The target is the GST N-terminal domain of glutathione S-transferase U14 from Arabidopsis thaliana.

Target sequence: DTVKLIGCSDDPFSIRPRVALHLKSIKYEYLEEPDDDLGEKSQLLLKSNPIHKKTPVLIHGDLAICESLNIVQYLDEAWPSDP

Starting minibinder sequence: SSNHLSEAEDSESSRKAIVNFADLLLNKLQKAVKKGDEDKVEKFLNKLKSFLDSIDKVAEIAGVDELYDIREELAEMIKKRVKAMQ

Structure prediction before any mutation:
């Protein structure tokens, strides 16, 4: 399944799943959202996180996982570190 | 390009990603300081504090002790660069 991360490059919460993805050597597509200030949110973001409409969002196959620490927990469970 | 992809197997370490993010915020902070834009200075200082906390949170969840060392090194670098802006 594909892995995509919707994020904002100057958002400290978006860095949380990004660090986890790098630690686990997971291939992913990064999708940059416009700045919070005046940018229009993408249709993908609005569909993937309709409740809060905020980054970050991890898309894994058909799943959209929202909330930065939930994403980190999900990554840790789905790609466990060395046994 | 707008479709630029980030690939984990590019051999870049988490350290490089972390340092690049800190540099981005520090550059924005420096701009705000030079302009005397007190609201943005506070904004980016708060983002830097949240960033350090984010590294701690990831280290705790993923169980990666090396991230705590990176976080301490980064905190010292940030402190020095912020002092140099004053």
């Amino acid at each position: 399944d594909t892995v995509k991360l919707i994020g904002c490059s100057d958002d400290p919460f978006s860095i949380r799943p990004r660090v986890a993805l790098h630690l686990k050597s997971i291939k992913y597509e990064y999708l940059e959202e416009p700045d919070d200030d005046l940018g229009e949110k993408s249709q993908l973001l609005l569909k993937s996180n309709p409740i809060h409409k905020k980054t970050p969002v991890l898309i894994h196959g058909d799943l959209a996982i929202c909330e930065s620490l939930n994403i980190v927990q999900y990554l840790d469970e789905a790609w466990p570190s060395d046994p | 390009s707008s479709n630029h992809l980030s690939e984990a197997e590019d051999s870049e370490s988490s350290r490089k990603a972390i340092v690049n993010f800190a540099d981005l915020l520090l550059n924005k902070l420096q701009k705000a300081v030079k302009k005397g834009d007190e609201d943005k200075v506070e904004k980016f200082l708060n983002k830097l504090k949240s960033f350090l906390d984010s590294i701690d949170k990831v280290a705790e969840i993923a169980g990666v002790d090396e991230l705590y060392d990176i976080r301490e090194e980064l905190a010292e670098m940030i402190k020095k660069r912020v002092k140099a802006m004053q």

All structures and changes in binding described here come from computation, and none has been measured.

## Mutant 1: I18R

I18R, in the binder's first helix, is predicted to diminish binding sharply relative to the starting design, our first baseline. The isoleucine rests against target V19, whereas the arginine mutant cannot be placed reliably on the target. A long, charged side chain is probably a poor partner for this nonpolar spot, and I18 stays.

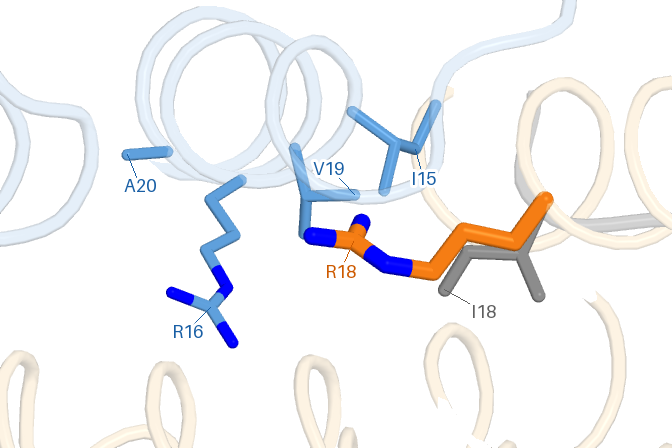
I18R is overlaid on the baseline pose, with the old side chain in gray, the new one in orange and target I15, R16, V19 and A20 in blue. Dashes in these pictures mark polar contacts in a single prediction; some don't hold up in repeat predictions, and the text doesn't count them.

## Mutant 2: K47M

In the second helix, K47M is predicted to diminish binding greatly. The lysine forms a salt bridge with target D10, hydrogen bonds to its backbone and lies against target P12. With methionine, no dependable binding arrangement emerges. Methionine has a similar shape but neither a charge nor a hydrogen bond donor, which suggests that the lysine's amino group matters.

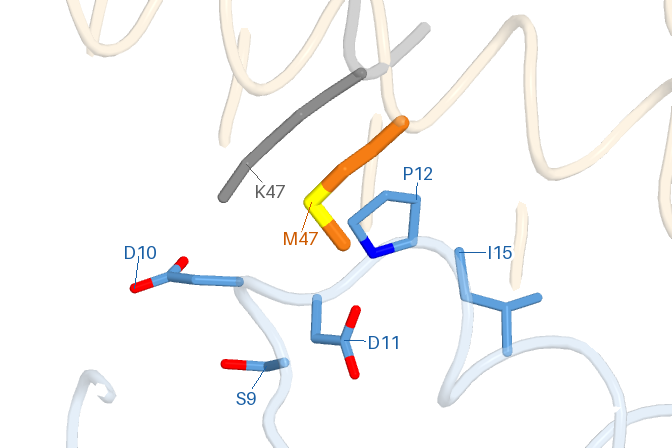
Binder substitution K47M appears beside target D10, D11 and P12.

## Mutant 3: V58I

Adding a carbon to a second-helix side chain through V58I is predicted to diminish binding. Valine touches target R16, V19 and V72. Isoleucine keeps R16 and V19 but loses V72, and binder L67 also loses touch with target V19. The space appears better matched to valine, which is retained.

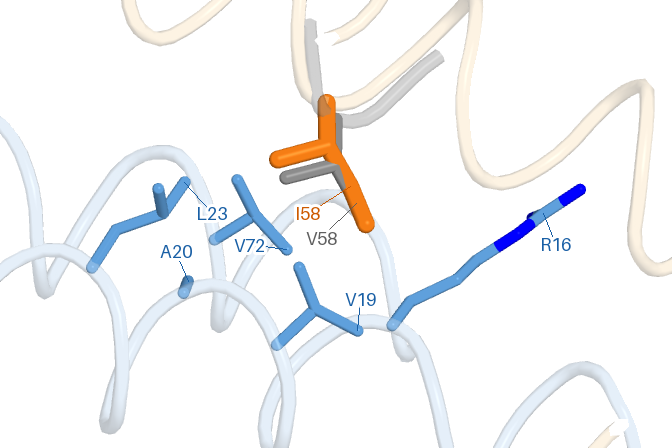
Target R16, V19, L23 and V72 surround the site of V58I.

## Mutant 4: F21Y

F21Y, in the first helix, is predicted to diminish binding by a wide margin. The phenylalanine nestles against target I15 and the target stretch from S9 to P12. Tyrosine adds only a hydroxyl, yet the modelled complex becomes uncertain. There may be too little room at the tip of the ring.

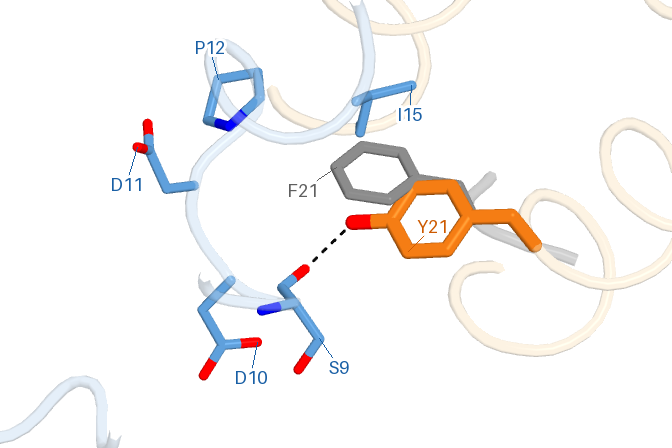
F21Y is shown with target residues S9 through P12 and I15.

## Mutant 5: K57Y

The second-helix substitution K57Y is predicted to diminish binding severely. The baseline lysine leans on target L69, while the mutant has no trustworthy placement. That modest contact does not explain so large an effect. The starting design remains the baseline.

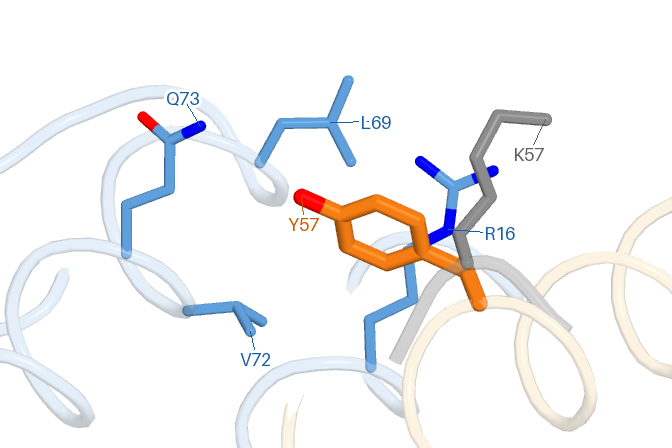
A close view shows K57Y near target R16, L69, V72 and Q73.

## Mutant 6: F21H

Back in the first helix, F21H is predicted to boost binding. Where phenylalanine offers only packing, histidine hydrogen bonds to the backbone of target S9 and D11 while touching target S9, S14 and I15. A compact polar ring seems well suited to this loop's available backbone groups.

Elsewhere, binder K28 gains a salt bridge to target D35, and binder S13 and I18 reach target H22 and I15, respectively. Binder S14, L24 and K57 lose their respective packing against target L23, D10 and L69. This mutant becomes the baseline.

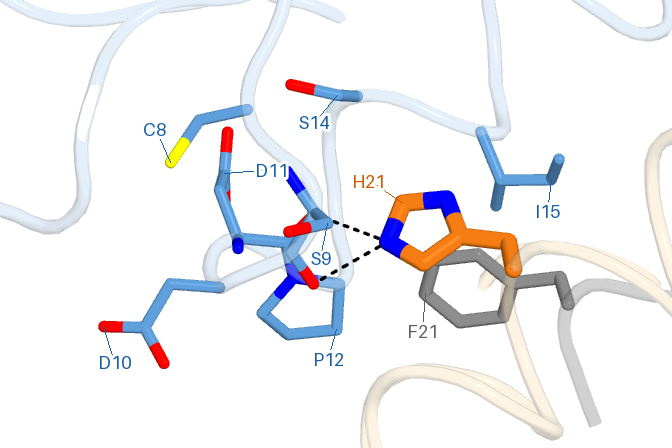
F21H is drawn among target S9, D10, D11, S14 and I15.

## Mutant 7: D10R

Reversing a charge early in the binder's first helix with D10R is predicted to boost binding. The aspartate only grazes target H22 and S25. Arginine lies along target L23, K24 and S25 and hydrogen bonds to the L23 backbone. Its reach and donor groups plausibly suit the end of this target helix, where carbonyls tend to be exposed. Binder A17 also gains contact with target H22, and binder I61 with target L69. D10R joins F21H in the baseline.

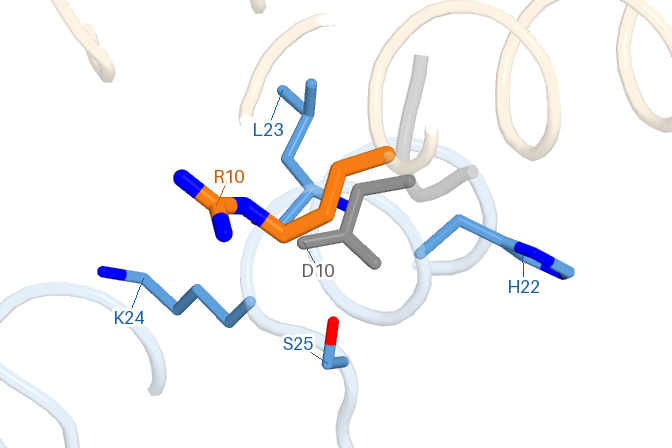
Binder substitution D10R sits next to target H22, L23, K24 and S25.

## Mutant 8: L24E

Predicted binding is essentially unchanged by L24E in the first helix. Leucine and glutamate both touch target S9, so this contact apparently does not require a fully nonpolar side chain. The baseline keeps its leucine.

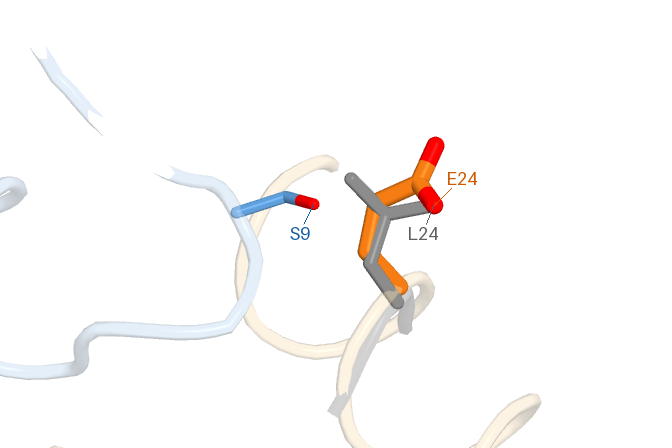
L24E is pictured with target S9.

## Mutant 9: S54R

S54R, in the second helix, is predicted to diminish binding drastically. The serine sits against target R16 and hydrogen bonds to it, but the arginine mutant yields no convincing complex. Crowding is a likely cause, perhaps made worse by bringing two positive charges together.

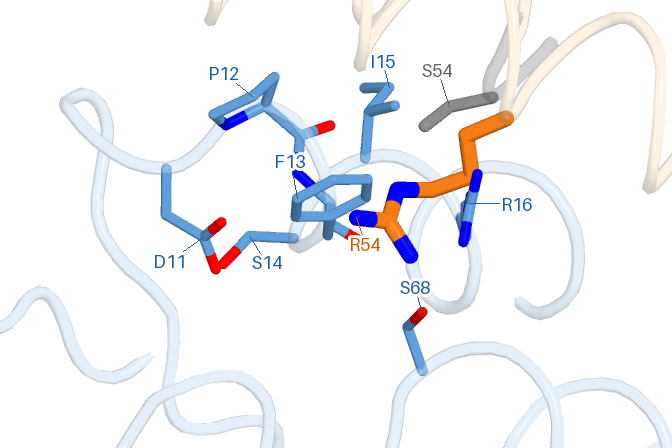
S54R is superimposed on the baseline pose near target P12, F13, I15 and R16.

## Mutant 10: K57Y

On the baseline carrying D10R and F21H, the second-helix substitution K57Y is predicted to diminish binding. Here the lysine merely brushes target R16 and L69, and tyrosine settles against L69. New contacts join binder A17, K43 and K47 to target R18, D37 and D10, respectively. However, binder D53 loses its salt bridge to target R16, and binder A17 and I61 part from target H22 and L69. These losses may outweigh the gains, and lysine is preferred in both backgrounds.

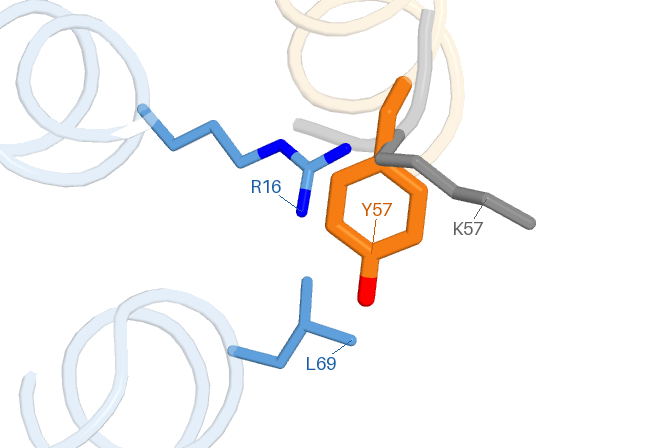
Target R16 and L69 are shown beside K57Y.

## Mutant 11: K28R

K28R, in the first helix, is predicted to diminish binding steeply. Both side chains form salt bridges with target D10 and D35, but arginine gives up the lysine's hydrogen bond to target S9 and leans on D10 instead. Binder A17 and I18 also lose target H22 and I15, though contacts appear elsewhere, including a salt bridge from binder K47 to target D10. Charge alone seems insufficient here, and the lysine's geometry probably counts too.

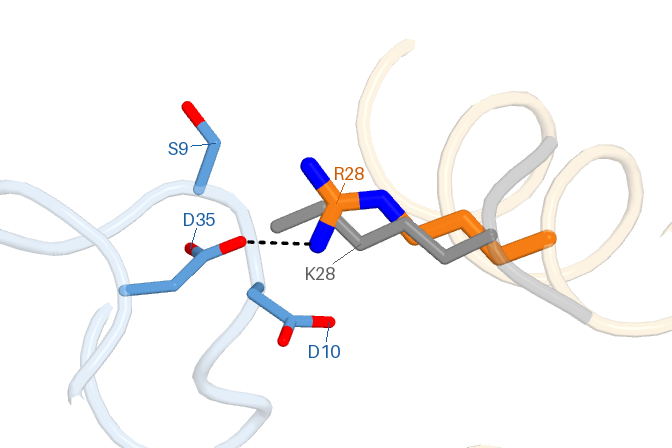
K28R is seen with target S9, D10 and D35.

## Mutant 12: S54Q

Placing glutamine in the second helix through S54Q is predicted to diminish binding greatly. The serine's hydrogen bond and packing with target R16 give way to a complex too uncertain to interpret. Because neutral glutamine fares badly just as arginine does, size is a simpler explanation than charge.

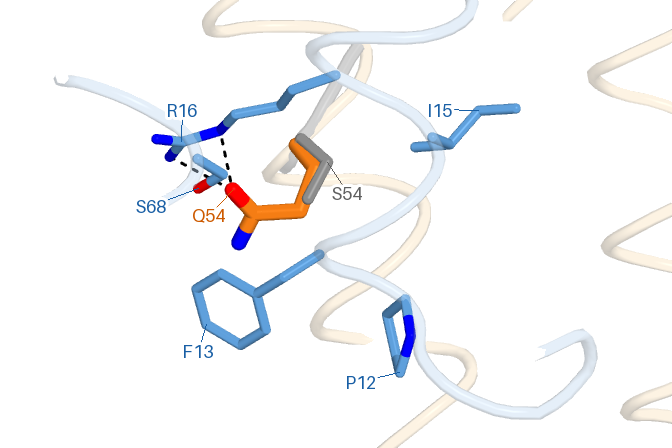
The view of S54Q includes target P12, F13, I15, R16 and S68.

## Mutant 13: R10E

R10E, early in the first helix, is predicted to diminish binding. Glutamate still touches target L23 and S25, and it hydrogen bonds to S25. It lacks the arginine's contact with target K24 and its bond to the L23 backbone. Like the original aspartate, it cannot donate a hydrogen bond to a carbonyl, which may be why both acids trail arginine.

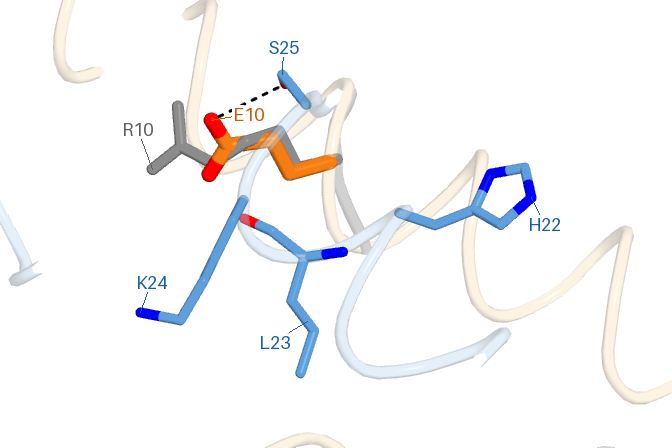
R10E is displayed alongside target residues H22 through S25.

## Mutant 14: N3H

In the binder's N-terminal loop, N3H is predicted to leave binding about the same. Asparagine makes only glancing contact with target S25, and histidine has no consistent partner. The position appears peripheral, and the substitution is not carried forward.

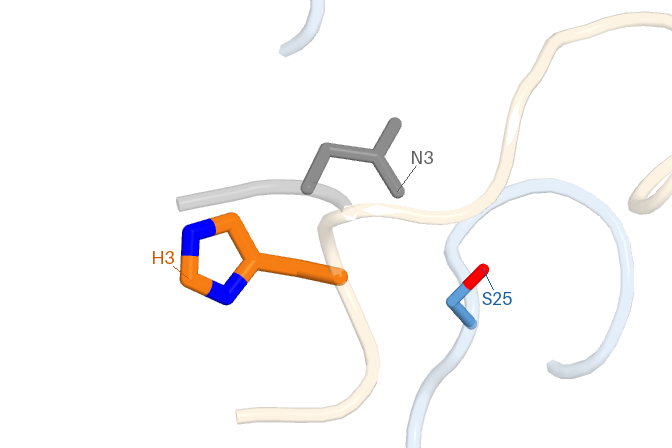
N3H is drawn together with target S25.

## Mutant 15: F51Y

Adding a hydroxyl in the second helix with F51Y is predicted to diminish binding. Either ring rests on target P12 and I15. Nearby, binder S54 gains a hydrogen bond to the target P12 backbone, while binder D53 loses its salt bridge with target R16. That loss, or the cost of a polar group on a nonpolar patch, could account for the result.

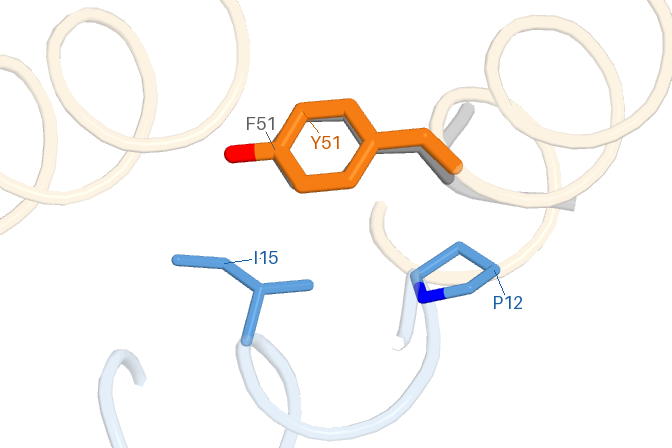
F51Y appears with target P12 and I15.

## Mutant 16: F51L

At the same position, F51L is predicted to diminish binding sharply. Leucine still reaches target P12 and I15. Binder A17 and S50 lose target H22 and F13, while binder K28 and S54 add contacts with target D10 and P12. Since tyrosine costs less than leucine, a broad aromatic ring probably fills this site better than a smaller, branched side chain. The baseline retains F51.

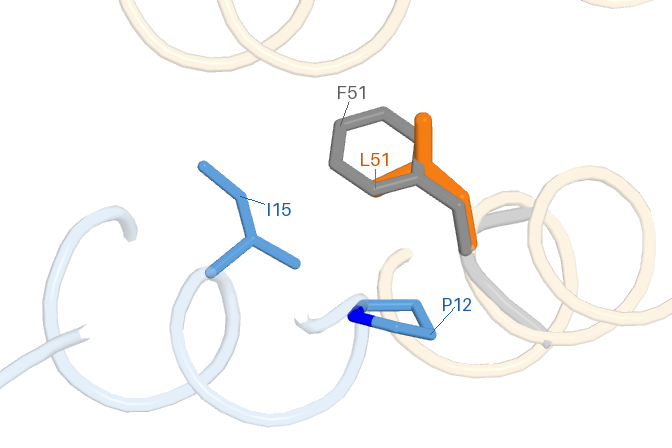
Target P12 and I15 are pictured at the site of F51L.

## Mutant 17: S11I

S11I, in the first helix, is predicted to boost binding. Serine has no lasting contact with the target, and isoleucine only skims target L23, so the contacts explain little. Extra nonpolar surface or a steadier helix might contribute. S11I enters the baseline alongside D10R and F21H.

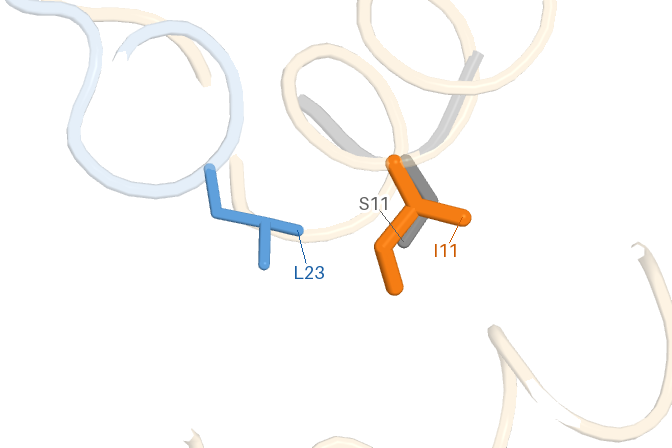
S11I is shown near target L23.

## Mutant 18: H21R

The first-helix substitution H21R is predicted to diminish binding severely. Arginine preserves contact with target S9 and I15 but loses the histidine's hydrogen bonds to the backbone of target S9 and D11. It also brings its positive charge close to target R18, and binder S50 loses target F13. Repulsion and excess length likely outweigh the contacts gained by binder K28 and S54, so histidine stays.

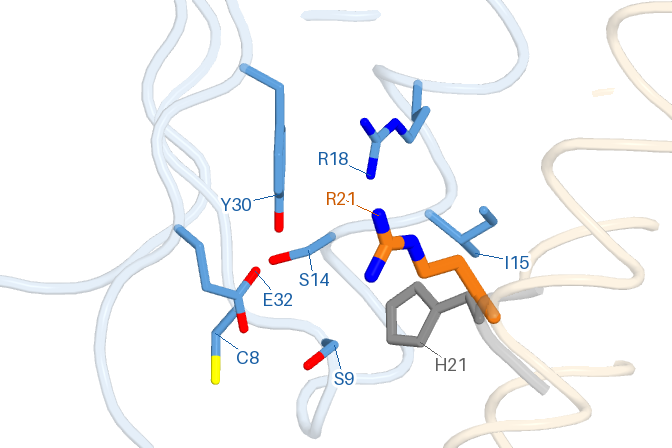
H21R is viewed among target S9, S14, I15 and R18.

## Mutant 19: L25N

L25N, in the first helix, is predicted to diminish binding. Asparagine keeps the leucine's contact with target D10 and adds a hydrogen bond to the target S9 backbone, and binder S54 and K57 gain contacts too. Meanwhile, binder H21 loses its bond to target D11, and binder I18 and L24 lose target I15 and S9. The new hydrogen bond may come at the expense of a better arrangement around it.

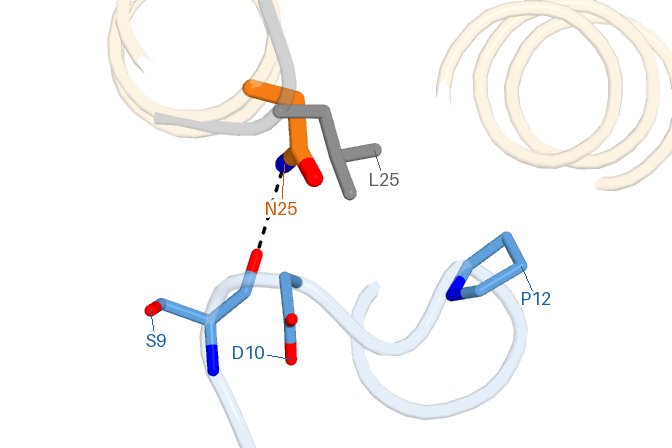
L25N is drawn beside target S9, D10 and P12.

## The final design and what the target favors

The best design overall is mutant 17, which carries D10R, S11I and F21H. Together these substitutions are predicted to boost binding greatly over the start, and the interface is modelled with confidence.

Final sequence: SSNHLSEAERIESSRKAIVNHADLLLNKLQKAVKKGDEDKVEKFLNKLKSFLDSIDKVAEIAGVDELYDIREELAEMIKKRVKAMQ

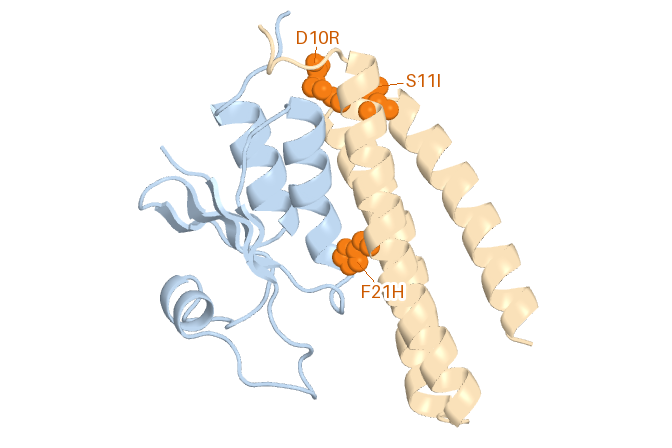
The whole final complex shows the target in pale blue, the binder in pale orange and the side chains that differ from the start as orange spheres.

Around the target loop from S9 to D11, the predictions favor precisely placed polar groups. Binder position 21 does best with histidine, which bonds to the loop's backbone. Lysines are preferred at binder positions 28 and 47, where both pair with target D10 and the former also reaches target D35. Near target L23, the favored partners are an arginine at binder position 10, bonding to the backbone, and, for less clear reasons, an isoleucine at 11.

Between these sites, target P12, I15 and V19 favor closely fitted nonpolar side chains, supplied by binder I18, F51 and V58. Target R16 is served by a small serine at binder position 54 and a salt bridge from binder D53.

On the binder, the predictions argue against larger side chains at 21, 54 and 58, arginine at 18 or 28, an acid at 10, asparagine at 25, methionine at 47, leucine at 51 and tyrosine at 51 or 57. Positions 3 and 24 tolerate the substitutions tried. Across this surface, a new contact is worth weighing against the neighboring contacts it may disturb.